# Reshaping a two-helix minibinder against a LytR/AlgR response regulator

The starting design is a 66-residue minibinder that lays two helices against a LytR/AlgR family response regulator transcription factor from Maribacter, or possibly just one domain of it. Every structure and every effect on binding described here comes from a prediction model, with no laboratory test behind it.

Target sequence: MKIDLVIVDDSTLWLSIAEKLAKAHPQVESVATFTDAMDAWIYLQVNSANVLMTDIEMPWMNGLSFLSMFGQKIHVISTSTKIGFKPLTAERGSIEFLSKPFSKVAFNQALEKVHKLIAHPQLT

Starting binder: GPRPGETEAEFRARHKRKFEAKHERKLKEFREQAKNTKSPLSKEELEDLIPRLIAFYKKMRAANDN

Structure prediction before any mutation:
């Protein structure tokens, strides 16, 4: 089973970088990017996706509260420039945390970790 | 980030207005689509989505307003 990825970040530069890295990853089937949490949430109500990668530090959007809005089976990777958010995102069900700026290696490792959960949902 | 001369409160208020405006626009679009056979979503799908969008907006507004 492959990754259908939604990426949310208010920086168009970071979205472009993340989109390119995701499209190059062999386990990624589809990528949708949004600069706005409302557009991402709407997309997720009417489309199938199994992974959300979301920035926690959006200027008017509390990213931690955004994480709480998903009652679907969706695996969350949280991104932030501040490592101090990592435990807070874990408390809200985020399964991985990417510190910005992130390398291609770190990005790919996060996707592989999530892919293992998608492929073996009963084990972890 | 904040514009030159913009306080943190002004910055938050500007983005709150953007969020509110987008909500009103999307809600209007969905209600109009529910009346129109050209919609990519069925009437039933739109009627299910509209109250969920309203609930999403209310929760996010409350979380962001403190």
């Amino acid at each position: 089973m492959k990754i259908d990825l939604v990426i949310v970040d208010d920086s168009t530069l970071w979205l472009s970088i993340a989109e390119k890295l995701a499209k190059a990853h062999p386990q990624v089937e589809s990528v949708a990017t949004f600069t706005d949490a409302m557009d991402a949430w709407i997309y997720l109500q009417v489309n199938s996706a199994n992974v959300l990668m979301t920035d926690i530090e959006m200027p008017w959007m509390n990213g931690l509260s955004f994480l709480s809005m998903f009652g679907q089976k969706i695996h969350v990777i949280s991104t932030s420039t501040k490592i101090g958010f990592k435990p807070l995102t874990a408390e809200r069900g985020s399964i991985e945390f990417l510190s910005k700026p992130f390398s291609k290696v770190a990005f790919n490792q996060a996707l592989e970790k999530v892919h293992k959960l998608i492929a073996h949902p009963q084990l972890t | 980030g904040p514009r030159p001369g913009e306080t943190e409160a002004e910055f938050r208020a500007r983005h709150k207005r953007k969020f509110e405006a987008k909500h009103e626009r999307k809600l209007k679009e969905f209600r109009e689509q529910a009346k129109n056979t050209k919609s990519p979503l069925s009437k039933e799908e739109l009627e299910d989505l509209i109250p969920r969008l309203i609930a999403f907006y209310k929760k996010m507004r409350a979380a962001n307003d403190n």

The target offers a largely hydrophobic patch built from the helical residues Met38, Trp41, Ile42, Phe66 and Met69, beside a loop carrying Pro59, Trp60 and Met61. The binder's first helix runs from that loop, past the target's acidic Asp36 and Asp39, to its Ile42. The second helix covers the patch and ends at the loop. Each mutant is compared with the working design, meaning the best one so far.

## The acidic rim and the hydrophobic patch

The first mutant is p.Phe11Trp/p.Lys22Arg/p.Lys59Met. The binder's Phe11 rests on the target's Pro59, its Lys22 forms salt bridges with the target's Asp36 and Asp39, and its Lys59 lies against the target's Met69. This variant's predicted affinity sinks below that of the working design. The model cannot place it with confidence, so there are no new contacts to read. Arginine keeps the charge but changes its reach and shape, though any of the three replacements could be responsible.

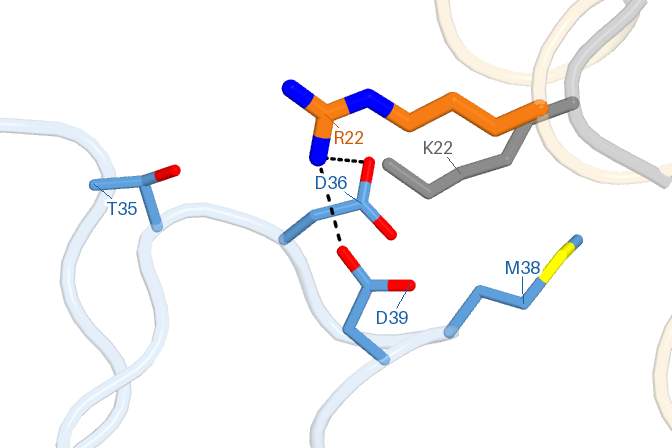
The binder's p.Lys22Arg beside the target's Asp36, Met38 and Asp39, with the old side chain gray, the new one orange and target residues blue. In every panel, a dashed line is a polar contact in that particular model; the text goes by what most predictions agree on, which may be fewer bonds.

Next, p.Tyr57Asp changes a binder residue that only grazes the target's Met38. It is likely a large setback, and no reliable pose emerges. So slight a contact does not explain the result. The tyrosine may support the binder's own fold, or aspartate, a poor helix former, may be unwelcome so near a hydrophobic patch.

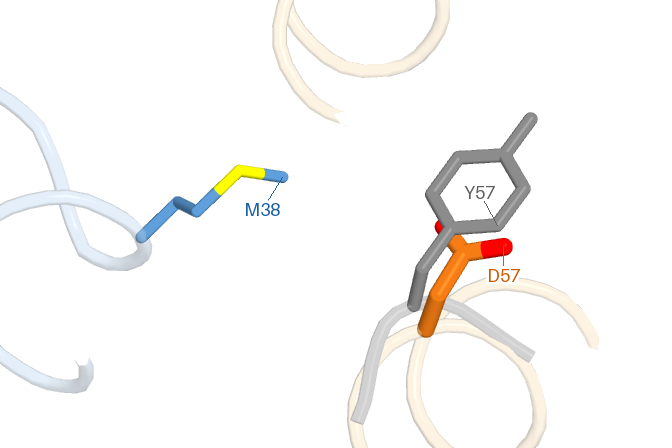
The binder's p.Tyr57Asp near the target's Met38.

In p.Phe11Met/p.Leu53Met, methionines replace the binder's ring on the target's Pro59 and its leucine among the target's Met38, Trp41 and Ile42. The takeaway is that predicted binding deteriorates. The docking becomes uncertain. Flexible methionines may hold these surfaces less firmly, but their separate effects are unknown.

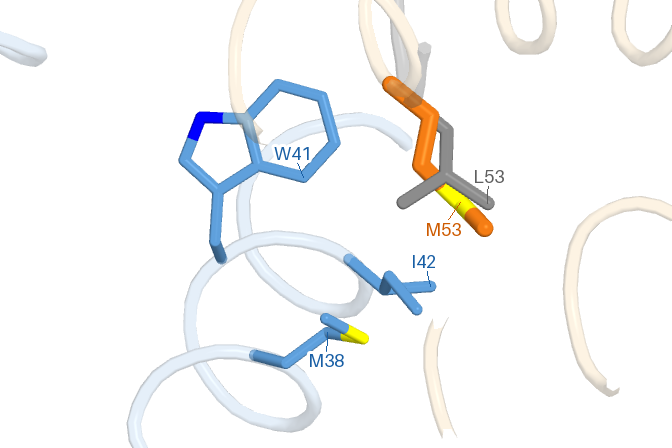
The binder's p.Leu53Met with the target's Met38, Trp41 and Ile42.

The replacement p.Leu53Phe visits the same leucine, this time alone. With it, the binder is expected to grip the target better, and this becomes the working design. Phe53 touches the same target residues, Met38, Trp41 and Ile42, while the binder's Arg61 gains contact with the target's Trp60. A broad, rigid ring probably fills this hydrophobic space more fully than leucine does.

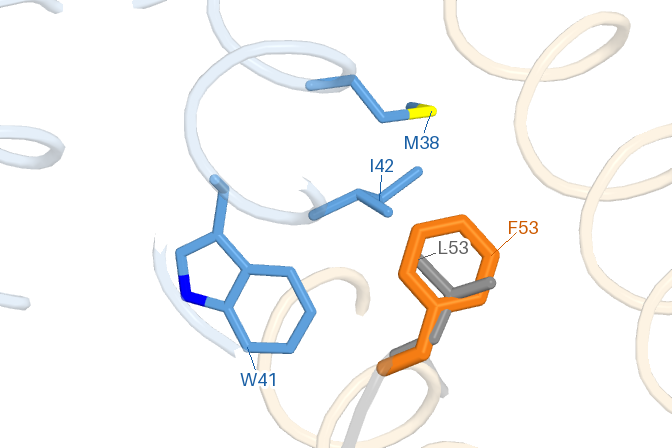
The binder's p.Leu53Phe with the target's Met38, Trp41 and Ile42.

The mutant p.Phe19Tyr/p.Phe56Ala/p.Met60Tyr alters three central binder residues. Phe19 meets the target's Met38, Trp60 and Met61; Phe56 meets its Met38, Trp41, Phe66 and Met69; and Met60 lies by its Met61, Phe66 and Met69. The predicted binding call is a large loss. No trustworthy arrangement is found. Alanine could leave a cavity, and the tyrosines bring hydroxyl groups into greasy surroundings, so there are several plausible causes.

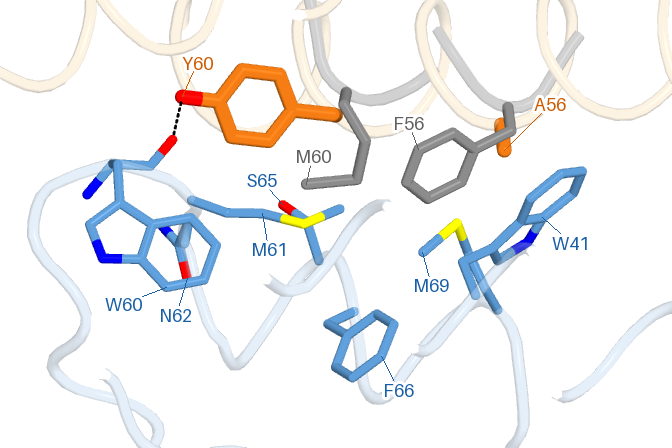
The binder's p.Met60Tyr and p.Phe56Ala amid the target's Trp41, Met61, Phe66 and Met69.

With p.Phe30Arg/p.Phe56Leu, the binder exchanges its ring on the target's Ile42 and its ring between the target's Trp41 and Phe66. Affinity probably falls far below that of the working design. Again the model settles on no convincing complex. Leucine is hydrophobic but covers less than phenylalanine, and charged arginine is an unlikely match for isoleucine; either could matter.

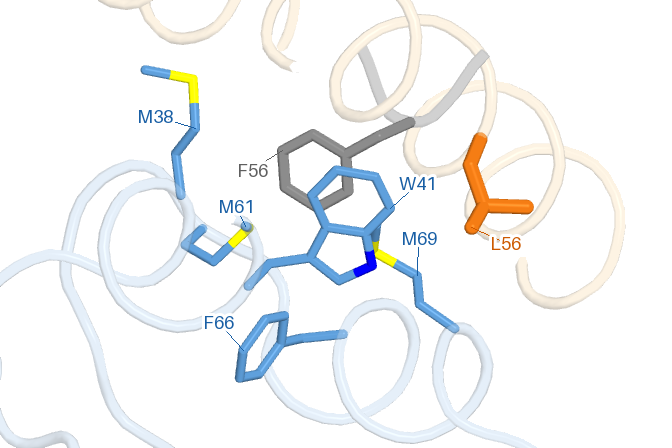
The binder's p.Phe56Leu among the target's Met38, Trp41, Phe66 and Met69.

## The proline loop and the second helix

The pair p.His15Trp/p.Leu41Glu affects the binder's His15, which sits on the target's Pro59, and its Leu41, which touches the target's Val46. It is likely an improvement, and both replacements are carried forward. Trp15 stays on the proline, whereas Glu41 has no lasting contact with the target. Aromatic faces stack well on proline, so the larger ring may help, as might a soluble glutamate at an exposed site. The contact with the target's Val46 appears dispensable.

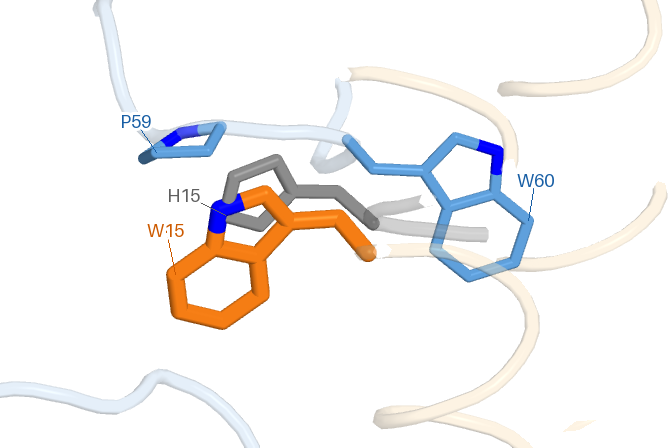
The binder's p.His15Trp beside the target's Pro59 and Trp60.

In p.Arg52Trp/p.Phe56Leu, the binder's central Phe56 changes together with its Arg52, which lies along the target's Trp41 and hydrogen bonds to the target's Gln45. Here, modelled binding deteriorates sharply. The pose is too uncertain to inspect. Tryptophan may be unable to reproduce arginine's long polar reach, but leucine at position 56 is shared with the earlier steep drop and could suffice.

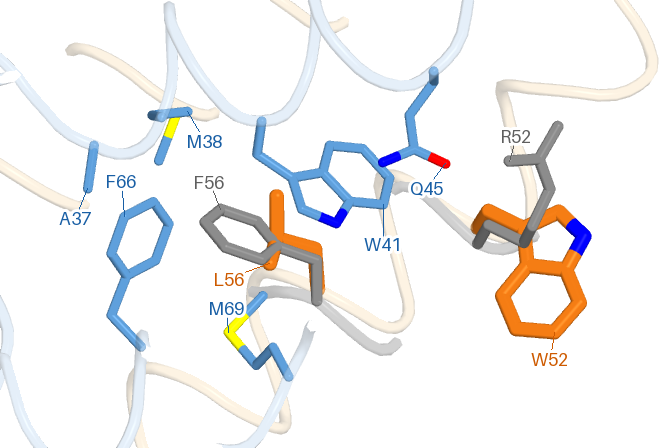
The binder's p.Phe56Leu and p.Arg52Trp near the target's Trp41, Gln45, Phe66 and Met69.

The mutant p.Phe56Val/p.Met60Gln changes neighbors on the binder's second helix, both of which touch the target's Phe66 and Met69. This binder is predicted to grip the target far worse. Val56 still reaches the target's Trp41 and Met69 but loses its Met38 and Phe66. Gln60 also leaves the target's Phe66, while making hydrogen bonds to its Ser65 and the backbone of its Asn62. Those bonds apparently cannot repay the lost hydrophobic packing.

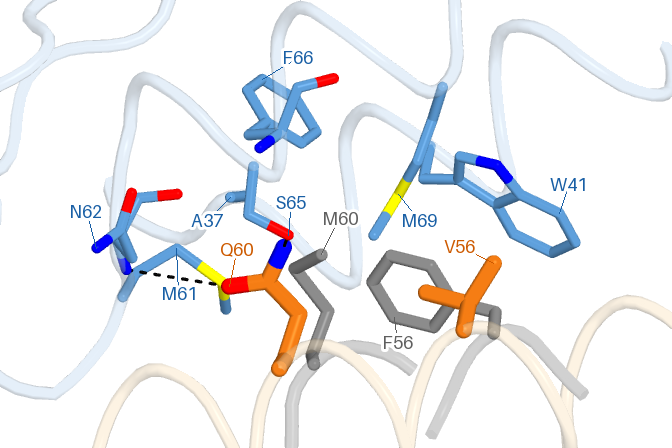
The binder's p.Met60Gln and p.Phe56Val with the target's Trp41, Asn62, Ser65, Phe66 and Met69.

Then comes p.Trp15Tyr/p.His23Phe/p.Lys59Phe, at binder positions that touch the target's Pro59, Met38 and Met69, respectively. The computed binding call is a gain, and all three join the working design. Tyr15 contacts the target's Pro59 and Trp60, Phe23 stays on its Met38, and Phe59 covers its Ser65 as well as Met69. The backbone of the binder's Ala63 also gains a hydrogen bond to the target's Asn62. Methionine packs well against aromatic rings, which may favor both phenylalanines, although the credit belongs to the set.

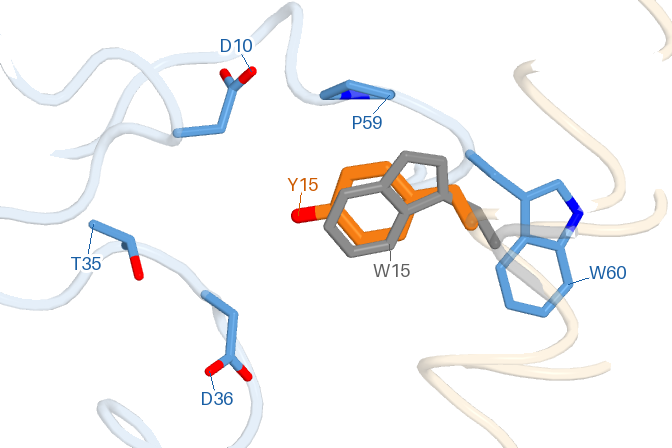
The binder's p.Trp15Tyr beside the target's Pro59 and Trp60.

## Polar contacts around the patch

The mutant p.Lys22Val/p.Phe56Gln/p.Asn64Gln touches the binder's salt-bridging lysine, its central ring and its Asn64, which hydrogen bonds to the backbone of the target's Trp60 and Asn62. Predicted affinity drops far beneath that of the working design. No dependable pose remains. Valine cannot form salt bridges, glutamine at 56 puts a polar group in the patch, and the longer amide at 64 may overshoot its partners.

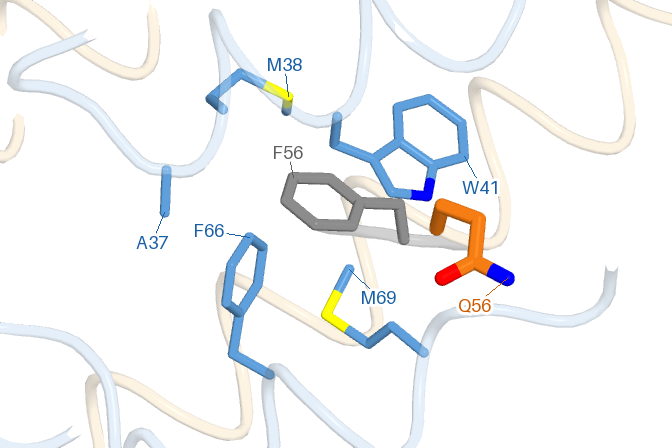
The binder's p.Phe56Gln among the target's Met38, Trp41, Phe66 and Met69.

In p.Lys22Gly/p.Phe30Tyr/p.Asn64Arg, the same binder lysine and asparagine change, along with the ring on the target's Ile42. This is likely a major setback. The model is again unsure where the binder sits. Glycine removes the charge and tends to loosen a helix, while arginine may fit poorly against the loop backbone. The effect of the added hydroxyl at position 30 cannot be separated from these.

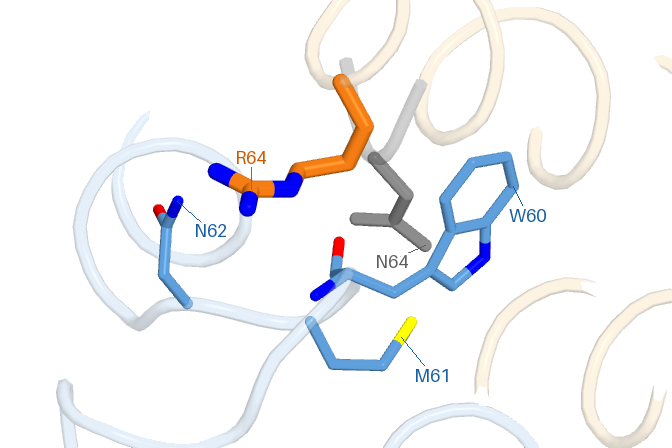
The binder's p.Asn64Arg beside the target's Trp60, Met61 and Asn62.

The pair p.Arg12Lys/p.Leu49His replaces the binder's Arg12, which leans on the target's Trp60, and its Leu49, which lies against the target's Trp41 and Gln45. The upshot is that predicted binding deteriorates badly. Lys12 now only brushes the tryptophan. His49 keeps leucine's partners, but the binder's Arg52 loses its hydrogen bond to the target's Gln45. Lysine lacks arginine's flat stacking group, and the more polar histidine may unsettle its neighborhood.

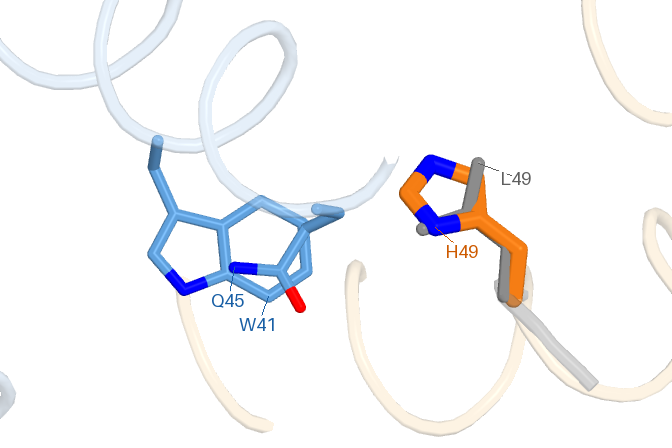
The binder's p.Leu49His with the target's Trp41 and Gln45.

On its own, p.Lys22Tyr replaces the binder lysine paired with the target's Asp36 and Asp39. With it, the binder is expected to grip the target much worse. Tyr22 touches the target's Met38 and hydrogen bonds to its Asp39, but both salt bridges are gone. A neutral hydrogen bond seems a poor substitute for a positive charge here. Since the earlier mutant containing arginine also fell, lysine's shape may matter too.

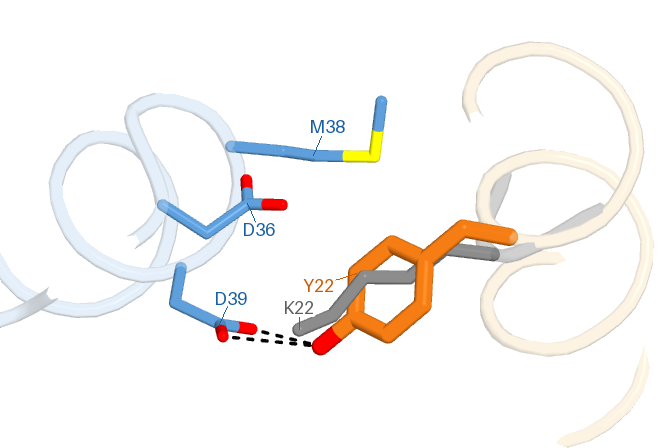
The binder's p.Lys22Tyr with the target's Asp36, Met38 and Asp39.

The mutant p.Phe11Arg/p.Pro51Glu changes the binder's ring on the target's Pro59 and a binder proline with no stable target contact. The predicted call is a gain, so both replacements are kept. Arg11 still lies on the target's Pro59 and adds a salt bridge to its Asp10, while the binder's Lys22 packs closer to the target's Asp39. Glu51 stays clear of the target. The new charge pair is an attractive explanation, but removing a proline could also steady the second helix.

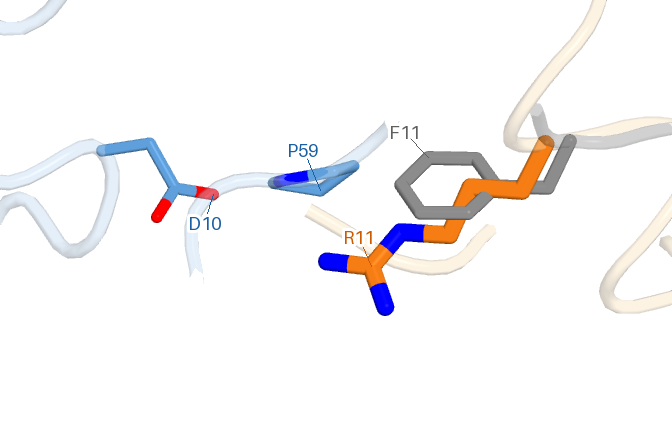
The binder's p.Phe11Arg with the target's Asp10 and Pro59.

In p.Arg11Phe/p.Leu49His/p.Phe56Met, the binder's new arginine reverts, and its Leu49 and Phe56, both touching the target's Trp41, change as well. Affinity probably sinks far below that of the working design. Phe11 keeps the target's Pro59 but loses the salt bridge, and His49 retains only the target's Gln45. Met56 touches the target's Trp41 and Met61, giving up its Met38, Phe66 and Met69. Contacts shift elsewhere too: the binder's Gly1 backbone bonds to the target's Asp10, and its Arg12 leaves the target's Trp60. Together these changes suggest a binder that sits less snugly across the patch.

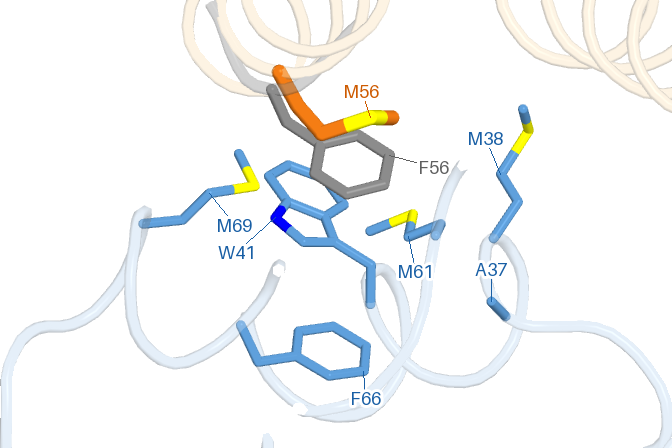
The binder's p.Phe56Met among the target's Met38, Trp41, Met61, Phe66 and Met69.

## The whole interface

The best design carries p.Phe11Arg/p.His15Tyr/p.His23Phe/p.Leu41Glu/p.Pro51Glu/p.Leu53Phe/p.Lys59Phe. It is predicted to bind far better than the starting design, with a confidently modelled interface.

Final binder: GPRPGETEAERRARYKRKFEAKFERKLKEFREQAKNTKSPESKEELEDLIERFIAFYKFMRAANDN

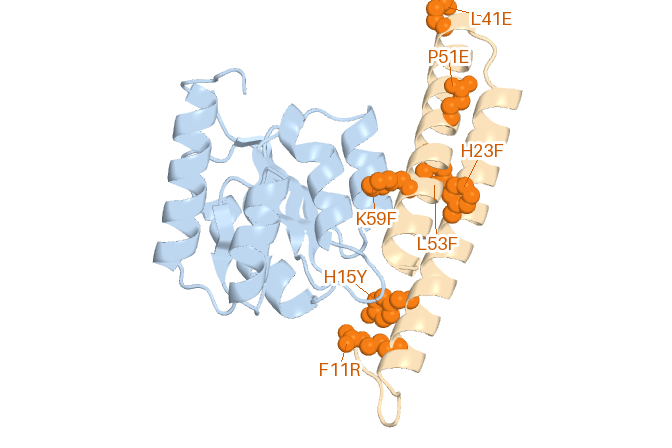
The whole final complex, with the target pale blue, the binder pale orange and side chains that differ from the start as orange spheres.

The predictions favor an aromatic center. Phenylalanines at binder positions 19, 23, 30, 53, 56 and 59 cover the target's Met38, Trp41, Ile42, Met61, Phe66 and Met69, helped by the binder's Leu49 and Met60. The evidence is cleanest for Phe53, which helps on its own. Every mutant lacking Phe56 fares far worse, although each also carries other replacements.

Around that center, the predictions favor well-placed polar groups: the binder's Lys22 between the target's Asp36 and Asp39, its Arg11 by the target's Asp10, and its Arg52 at the target's Gln45. At the target's loop, they favor a binder ring such as Tyr15 on Pro59, with the binder's Arg12 and Asn64 against Trp60. They argue against shrinking the central hydrophobic side chains or trading them for hydrogen bonds, against removing the charge at binder position 22, and against aspartate in place of the binder's Tyr57, however little that residue touches the target.